A lysine on a helix of the target, a WXG100 family type VII secretion protein from Clostridia, sat at the center of this site, surrounded by both chains of an antibody Fv. The structures and binding outcomes described here are all predictions, with no experimental measurements behind them.

Target sequence: MAIKSSPEVVRDMKSTIQKTVTSIQGIQQNVKGAMRSGASWNDAHGMQYQALMKRIAQLTQSPMATLIAAGPKLERLATALDRYGKVKF

Starting antibody: VH: QVQLRESGPGLVKPSQTLSLTCTVSGDSITSPRYIWNWIRQRPGRGLEWIGYIFHNGYAVYNPSLRSRIAISLETAKNQLSLRLSSVSAADTAIYYCARERYVRIGGGRYDYIDFWGQGTLVTVSS VL: DIQMTQSPSSLSASVGDRVTITCRASHNVISKLNWYQQKPGKAPKLLIYAASRLHSGVPSRFSGSGSRTDFTLTISSLQPEDFAAYYCQQDFPLTTTFGQGTRLEIK

Here is the predicted structure of the unmutated complex.
């Protein structure tokens, strides 16, 4: 019977969230660079490109605060579950 | 060479809107190379980033101040502006505008602020 | 929200001393960290960018090191003109945060 312990499950989710944060940060940095790369366009396509870059920057900001805050919370929960499992009656 | 000069009222009453202008000489604010920053320093305190604006008018703000900030470009005058609404004594500070640029090192971009204005003191007092 | 913590808040040292100022980020900033010097009554000026790259015209006694979350500014032999406040600054990935500053006094 292959059963993951409760602390293992919680730490697996923490790891997944940390990788997601890293990926979103990469997108945000690429957008900061792309703002400066596409600026030579001053036609309708250039305006569409700039609008898309703006929207990506905006959409990535909101989930970042929540995702970053989740990591420490999940670690505190995993630690508490470790301690619970060690308590002897 | 590039020069940045902040200007605006030295005294603002509480609850009013603080409005500052930064005049840029020697560079175009529409150059895609640069990002234009506002930074302030309260008396006896450290530097606090307010926000920046790209050449295309897209602005990014300090989350703690975002609801009160508007940064914009006036391209015809080669100026950027800062508006900070609903001011209080806590907004008394020296306000700087500053030029940000980048270099590429390997595959990465590394931004830094390479020129600062002289700063302008804004006092919020009844 | 990224937090930047500088240590120490203030420091006194003698001419010729080796001085170390540290900066800790609340998350990985991937060497996107700059150091600025501000003399009394003046605007700040850039010393170090990309964690370790010396800006043009900055004396070679200044150096920066570190990566990810822990960064250090070192002055190898303190000079009288180094009396100033020092600030670290991160800009990863979009927003900017300055450390609270370190005041360096020269005896």
């Amino acid at each position: 019977m292959a059963i993951k312990s409760s602390p293992e499950v919680v730490r697996d989710m923490k790891s997944t969230i940390q990788k997601t944060v890293t990926s979103i940060q990469g997108i945000q940095q690429n957008v900061k660079g792309a703002m400066r790369s596409g600026a030579s366009w001053n036609d309708a396509h250039g305006m569409q490109y700039q609008a898309l870059m703006k929207r990506i920057a905006q959409l990535t900001q909101s989930p970042m605060a929540t995702l970053i805050a989740a990591g420490p919370k999940l670690e505190r929960l995993a630690t508490a579950l470790d301690r619970y499992g060690k308590v002897k009656f | 060479q590039v020069q940045l000069r902040e200007s605006g009222p030295g005294l603002v009453k509480p609850s009013q809107t603080l409005s500052l202008t930064c005049t840029v000489s020697g560079d175009s604010i529409t150059s895609p190379r640069y990002i234009w920053n506002w930074i302030r320093q309260r008396p006896g305190r450290g530097l606090e980033w307010i926000g920046y604006i790209f050449h295309n008018g897209y602005a990014v703000y300090n989350p703690s101040l975002r609801s009160r900030i508007a940064i914009s470009l006036e391209t015809a005058k080669n100026q950027l502006s800062l508006r900070l609404s609903s001011v209080s004594a806590a907004d008394t500070a020296i306000y700087y505008c500053a030029r940000e640029r980048y270099v590429r090192i390997g595959g990465g971009r590394y931004d830094y602020i390479d020129f600062w204005g002289q700063g302008t003191l804004v006092t919020v007092s009844s | 929200d990224i937090q930047m913590t500088q240590s120490p808040s203030s420091l006194s040292a003698s001419v010729g001393d080796r001085v170390t100022i540290t900066c800790r980020a609340s998350h990985n900033v991937i060497s996107k960290l700059n150091w600025y010097q501000q003399k009394p009554g003046k605007a700040p000026k850039l010393l170090i960018y990309a964690a370790s790259r010396l800006h043009s015209g900055v004396p070679s006694r200044f150096s920066g090191s570190g990566s990810r979350t822990d960064f250090t500014l070192t002055i190898s032999s303190l000079q009288p003109e180094d009396f100033a406040a020092y600030y670290c600054q991160q800009d990863f990935p979009l927003t900017t945060t300055f450390g609270q500053g370190t005041r360096l006094e020269i005896k």

Numbering runs sequentially along each chain, without an antibody numbering scheme. That central lysine, target Lys32, began with salt bridges to heavy-chain Glu100 and Asp111 and light-chain Asp91. Each mutant was built on and compared with the reference, the best design up to that point.

## Mutant 1: a proline in CDR-L3

The first substitution was light-chain proline 93 to glutamine. The proline lay against target Gln25 and Gln28, and its backbone hydrogen-bonded to Gln29. Predicted affinity increased, and the mutant became the reference.

Gln93 touched target Ile68 instead, as did light-chain Ile2, while light-chain Asp91 lost its salt bridge. Removing the rigid proline may have let the loop resettle.

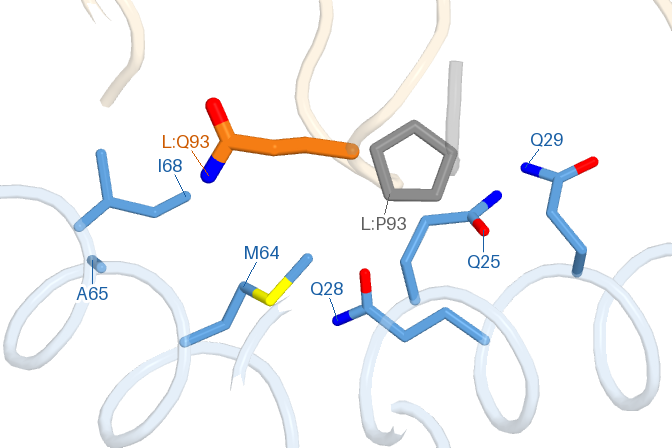
Light-chain proline 93 to glutamine near target Gln25, Gln28 and Ile68, with the old side chain gray, the new one orange and target residues blue. Here and below, any dashes link polar atoms that lie close in one sampled model; the text follows the consensus of the predictions, so the two can differ.

## Mutant 2: both CDR3 loops

Heavy-chain arginine 101 to glutamate was paired with light-chain glutamine 93 to tryptophan. The arginine only grazed target Arg36; the glutamine rested on Ile68. Predicted binding was weaker.

Glu101 remained peripheral. Trp93 added contacts with target Val21 and Gln25, but light-chain His27 and Phe92 lost Val21, so the large ring may simply have displaced its neighbors.

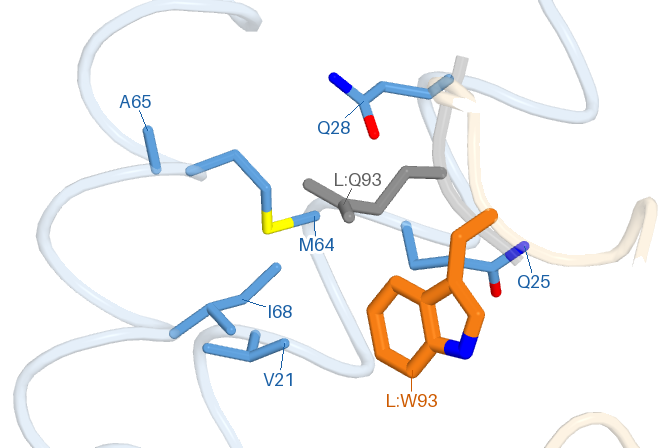
Light-chain glutamine 93 to tryptophan beside target Val21, Gln25 and Ile68.

## Mutant 3: two leucines

This mutant combined heavy-chain tyrosine 52 to leucine with aspartate 111 to leucine. Tyr52 brushed target Lys32, while Asp111 formed salt bridges with Lys32 and Arg36. Predicted affinity fell sharply.

The complex could not be modelled reliably. Putting a hydrocarbon where an acid had balanced positive charges was a plausible cause, though the substitutions were not separated.

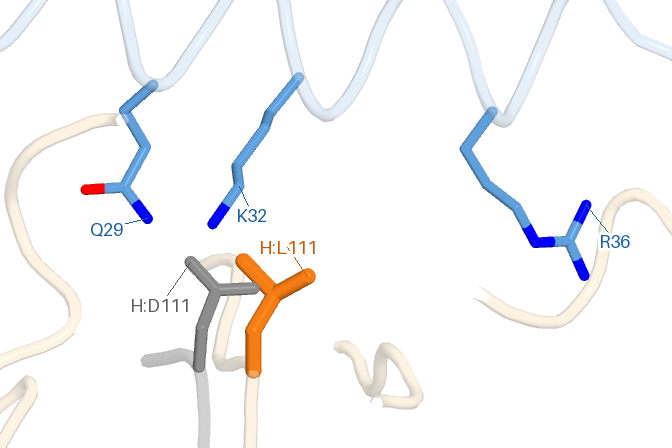
Heavy-chain aspartate 111 to leucine near target Lys32 and Arg36.

## Mutant 4: small hydroxyl side chains

Heavy-chain tyrosine 58 to serine came with light-chain histidine 27 to threonine. The tyrosine covered target Met35, Lys54 and Ala57 and hydrogen-bonded to Gln61; the histidine met Val21 and Ile68. Predicted binding was much weaker.

Both replacements made only glancing contacts, probably being too short to cover the surfaces the rings had.

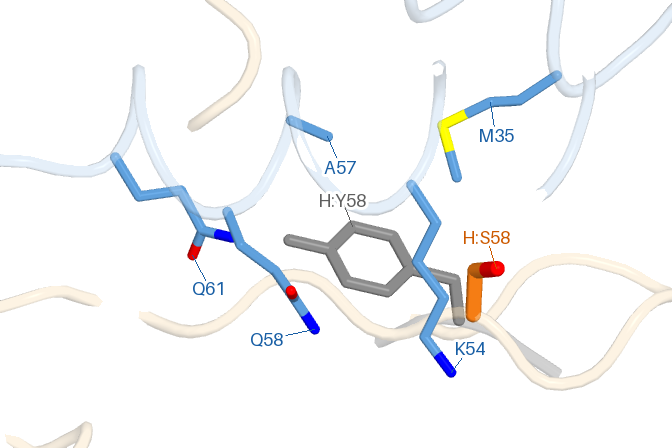
Heavy-chain tyrosine 58 to serine facing target Met35, Lys54 and Ala57.

## Mutant 5: an amide in CDR-L3

Light-chain leucine 94 to glutamine altered a residue nestled among target Gln28, Lys32 and Ala57. The substitution was predicted to be deleterious.

Gln94 kept Gln28 and hydrogen-bonded to the Ala57 backbone, but lost Lys32. The new bond apparently did not make up for leucine's nonpolar fit.

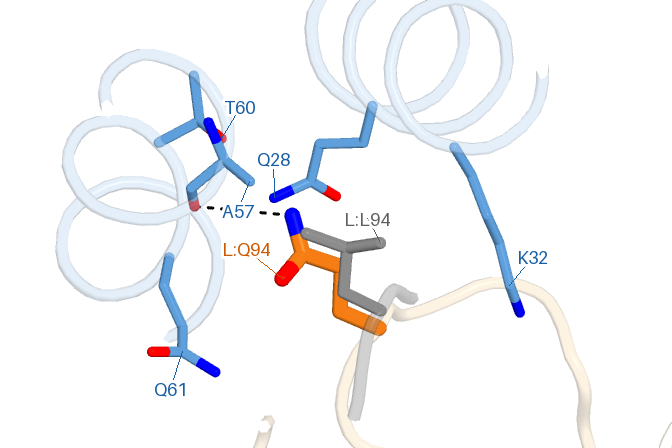
Light-chain leucine 94 to glutamine among target Gln28, Lys32 and Ala57.

## Mutant 6: the ring at position 58

Heavy-chain tyrosine 58 to phenylalanine removed the hydroxyl from the ring that lay on target Met35, Lys54 and Ala57 and bonded to Gln61. The change was predicted to be neutral and was not kept.

Phe58 lost the hydrogen bond, retained the packing and added target Gln58, suggesting that the ring mattered more than its hydroxyl.

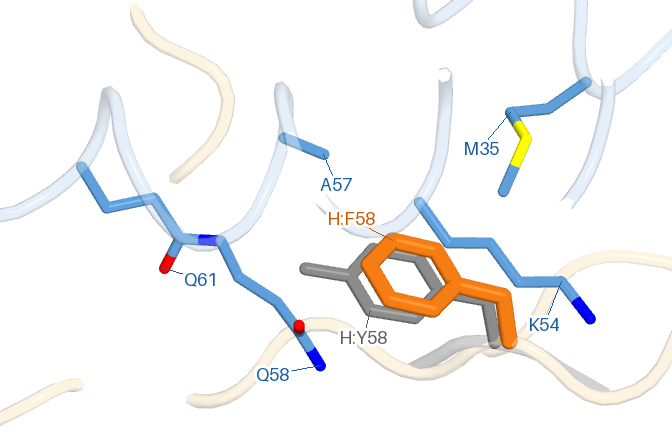
Heavy-chain tyrosine 58 to phenylalanine near target Met35, Lys54, Gln58 and Gln61.

## Mutant 7: around the central lysine

Heavy-chain aspartate 111 to glutamate joined light-chain aspartate 91 to asparagine and leucine 94 to methionine. Asp111 bridged target Lys32 and Arg36, Asp91 skimmed Gln29, and Leu94 touched Gln28, Lys32 and Ala57. Predicted affinity decreased.

Glu111 kept its charge but lost the salt bridges, hinting that side-chain length mattered. Met94 also lost Lys32, however, so the cause was ambiguous.

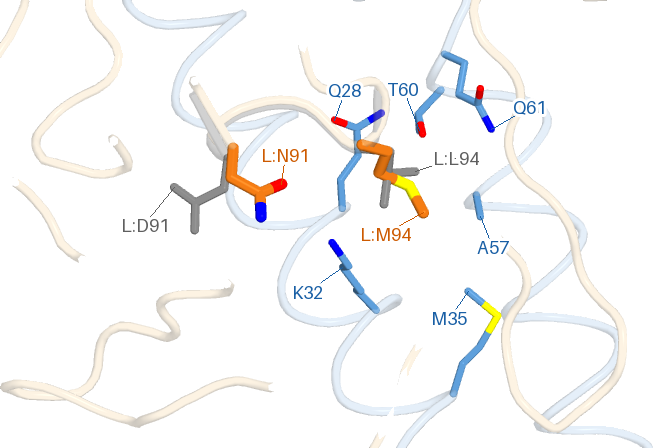
Light-chain leucine 94 to methionine and aspartate 91 to asparagine near target Gln28, Lys32 and Ala57.

## Mutant 8: an isomer

Light-chain leucine 94 to isoleucine rearranged the side chain contacting target Gln28, Lys32 and Ala57. This was predicted to diminish binding greatly.

Ile94 held only Gln28. Isoleucine is about as hydrophobic as leucine but branches closer to the backbone, so the position appeared to select for shape.

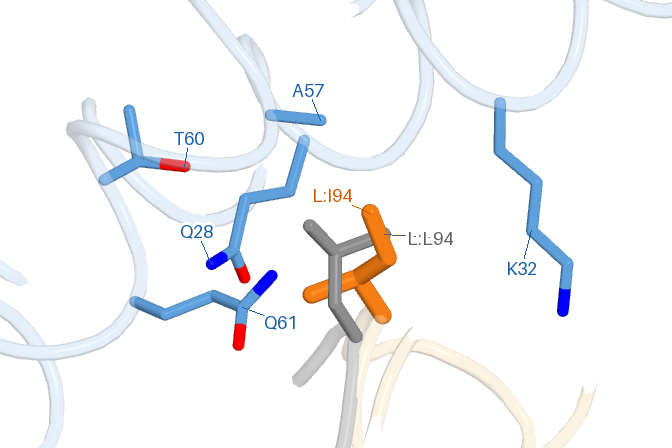
Light-chain leucine 94 to isoleucine among target Gln28, Lys32 and Ala57.

## Mutant 9: two phenylalanines

Heavy-chain tyrosine 58 to phenylalanine returned, alongside light-chain threonine 96 to phenylalanine. Tyr58 lay on the target's Met35 patch, and Thr96 had no consistent target contact. The pair was predicted to boost binding, and both entered the reference.

Because Phe58 alone had been neutral, Phe96 was the likely contributor. It hardly reached target Lys32, but heavy-chain Tyr52 now packed against and hydrogen-bonded to that lysine. The new ring may have worked indirectly, by positioning its neighbors.

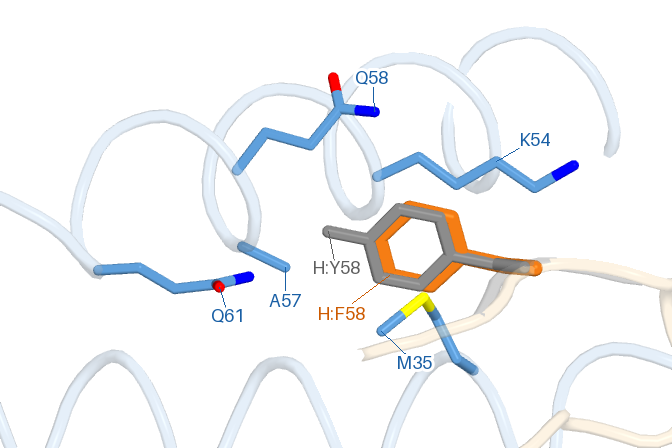
Heavy-chain tyrosine 58 to phenylalanine over target Met35, Lys54, Ala57 and Gln58.

## Mutant 10: across the heavy-chain loops

The heavy-chain substitutions were isoleucine 35 to alanine, phenylalanine 58 to isoleucine and tyrosine 102 to asparagine. Ile35 touched target Lys32 and Arg36, Tyr102 touched Arg36, and Phe58 spanned Met35, Lys54, Ala57 and Gln58. Predicted affinity was far lower.

Ala35 retained only a faint Arg36 contact, and Ile58 lost Ala57 and Gln58, although Asn102 still met Arg36. Shrinking these side chains together probably loosened the interface.

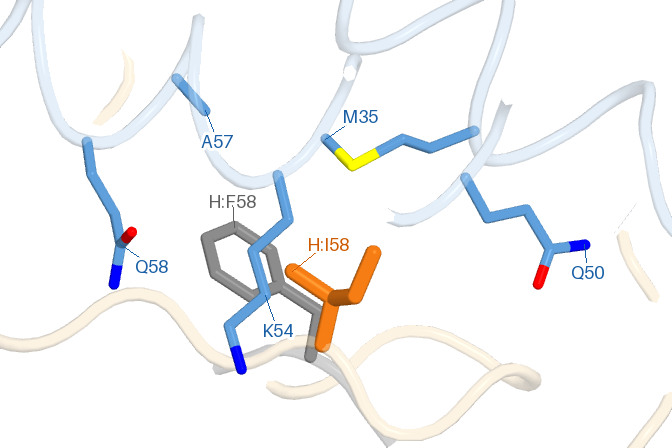
Heavy-chain phenylalanine 58 to isoleucine near target Met35, Lys54, Ala57 and Gln58.

## Mutant 11: the hydroxyl revisited

Heavy-chain phenylalanine 58 to tyrosine restored the original residue over target Met35, Lys54, Ala57 and Gln58. Predicted binding was essentially unchanged, so Phe58 stayed.

The tyrosine kept all of these contacts except Gln58. Either ring seemed to serve, which further supported light-chain Phe96 as the source of the earlier gain.

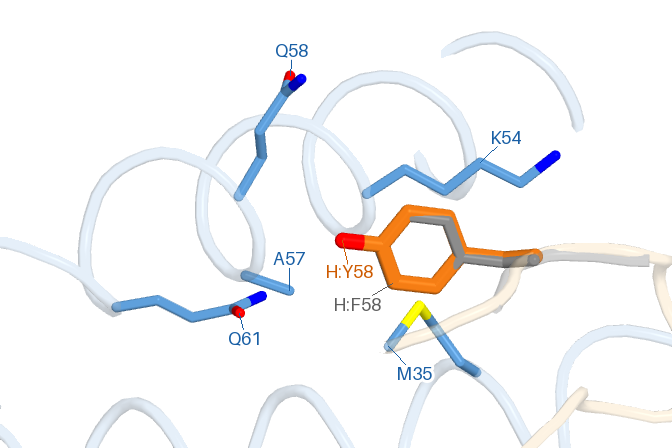
Heavy-chain phenylalanine 58 to tyrosine beside target Met35, Lys54 and Ala57.

## Mutant 12: a shorter acid and a larger ring

Heavy-chain glutamate 100 to aspartate accompanied light-chain leucine 94 to tyrosine. Glu100 formed salt bridges with target Lys32 and Arg36, and Leu94 sat against Gln28, Lys32 and Ala57. Together they were predicted to be deleterious.

Tyr94 kept leucine's contacts, reached target Gln61 and hydrogen-bonded to the Gln28 backbone. Asp100, however, lost steady contact with the target, and heavy-chain Ile35 and Tyr52 let go of Lys32. The acid may have been too short, or the ring too bulky.

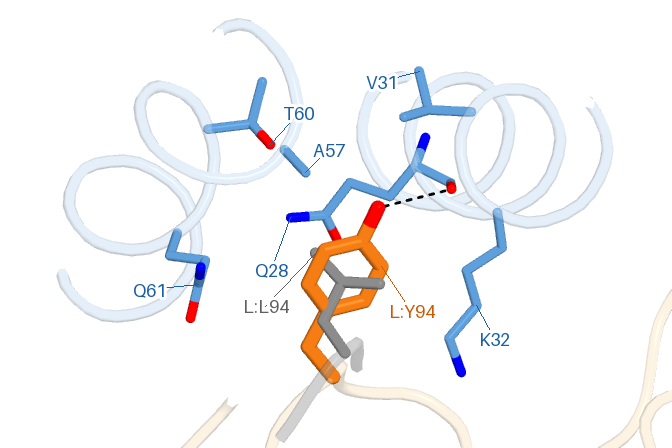
Light-chain leucine 94 to tyrosine near target Gln28, Lys32, Ala57 and Gln61.

## Mutant 13: the CDR-H2 aromatics

Heavy-chain tyrosine 52 to asparagine, phenylalanine 54 to lysine and phenylalanine 58 to tryptophan were made together. Tyr52 bonded to target Lys32, Phe54 lay across Lys32, Met35 and Arg36, and Phe58 covered the Met35 patch. Predicted affinity dropped steeply.

No dependable binding orientation emerged. Lost ring packing and a new positive charge facing target Lys32 and Arg36 could both have contributed.

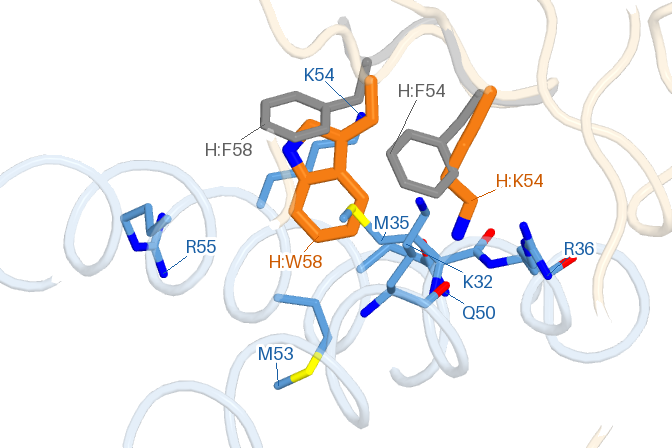
Heavy-chain phenylalanine 58 to tryptophan and phenylalanine 54 to lysine, overlaid on the reference pose near target Lys32, Met35, Arg36 and Lys54.

## Mutant 14: the rim

Heavy-chain glycine 108 to serine was combined with light-chain isoleucine 30 to valine. The original residues lightly touched target Gln29 and Gln25, respectively. The pair was predicted to be neutral and was dropped.

Ser108 still skimmed Gln29, and Val30 made no lasting contact. Such modest edge changes probably had little to gain or lose.

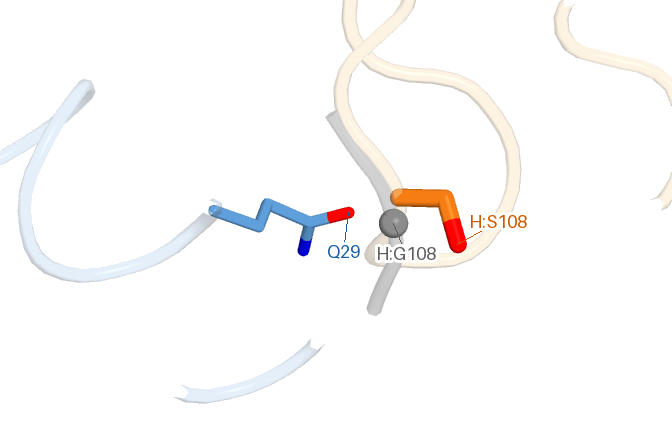
Heavy-chain glycine 108 to serine beside target Gln29.

## Mutant 15: charges on the heavy chain

This mutant carried heavy-chain isoleucine 35 to leucine, asparagine 56 to aspartate and arginine 109 to proline. Ile35 touched target Lys32 and Arg36, and Asn56 hydrogen-bonded to Gln50. Arg109 contacted Gln29 and Gly33 but lay near the similarly charged Arg36. Predicted binding was stronger, and all three substitutions joined the reference.

Asp56 formed a salt bridge with target Lys54, Pro109 rested on Gln29 without the nearby positive charge, and Leu35 kept Arg36. Better charge matching was a reasonable explanation, though no substitution was tested alone.

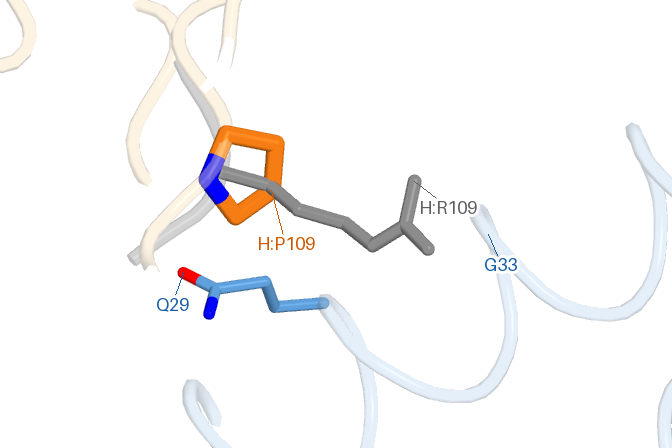
Heavy-chain arginine 109 to proline near target Gln29 and Gly33.

## Mutant 16: a ring on each chain

Heavy-chain phenylalanine 58 to leucine was paired with light-chain phenylalanine 96 to glutamine. Phe58 contacted target Met35, Lys54 and Gln58, while Phe96 just reached Lys32. The combination was predicted to be strongly deleterious.

Leu58 lost target Gln58, heavy-chain Phe54 lost Arg36, and light-chain Phe92 lost its backbone hydrogen bond to Gln25. Light-chain Asp91 regained its salt bridge, which apparently could not compensate for the missing rings.

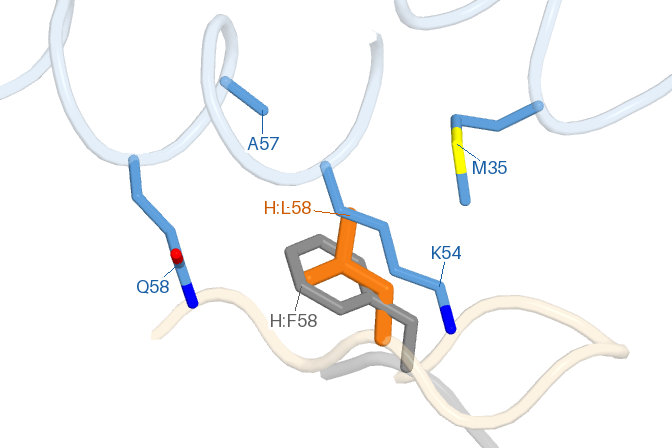
Heavy-chain phenylalanine 58 to leucine facing target Met35, Lys54 and Gln58.

## What the predictions favor

Mutant 15 was the best design overall, with a confidently modelled interface and much higher predicted affinity than the start. It carried heavy-chain Leu35, Asp56, Phe58 and Pro109, and light-chain Gln93 and Phe96.

Final antibody: VH: QVQLRESGPGLVKPSQTLSLTCTVSGDSITSPRYLWNWIRQRPGRGLEWIGYIFHDGFAVYNPSLRSRIAISLETAKNQLSLRLSSVSAADTAIYYCARERYVRIGGGPYDYIDFWGQGTLVTVSS VL: DIQMTQSPSSLSASVGDRVTITCRASHNVISKLNWYQQKPGKAPKLLIYAASRLHSGVPSRFSGSGSRTDFTLTISSLQPEDFAAYYCQQDFQLTFTFGQGTRLEIK

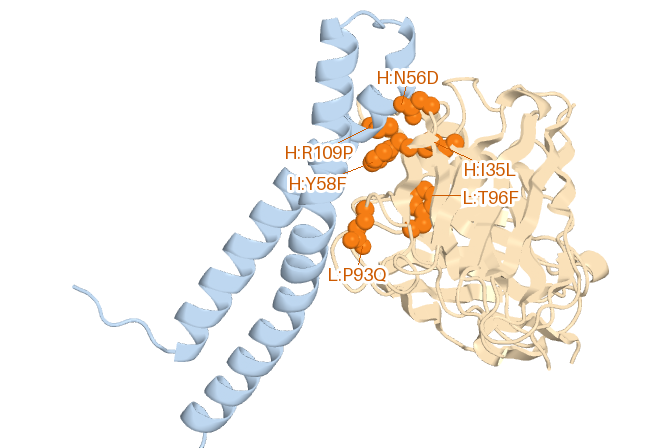
The final complex, with the target pale blue, the antibody pale orange and side chains that differ from the start as orange spheres.

The predictions favored surrounding the target's positive residues with acids and rings. Heavy-chain Glu100 and Asp111 paired with target Lys32 and Arg36, heavy-chain Tyr52 and Phe54 packed around Lys32, and heavy-chain Asp56 met target Lys54. Phenylalanine or tyrosine suited heavy-chain position 58, over target Met35. On the light chain, the preferred residues were leucine at 94, phenylalanine at 96 and glutamine at 93, which joined His27 against target Ile68.

The clearest substitutions to avoid were isoleucine and glutamine at light-chain position 94. Combined mutants also argued, less directly, against changing the length of the central acids, replacing the interface rings with smaller side chains, or placing positive charge near target Lys32 and Arg36.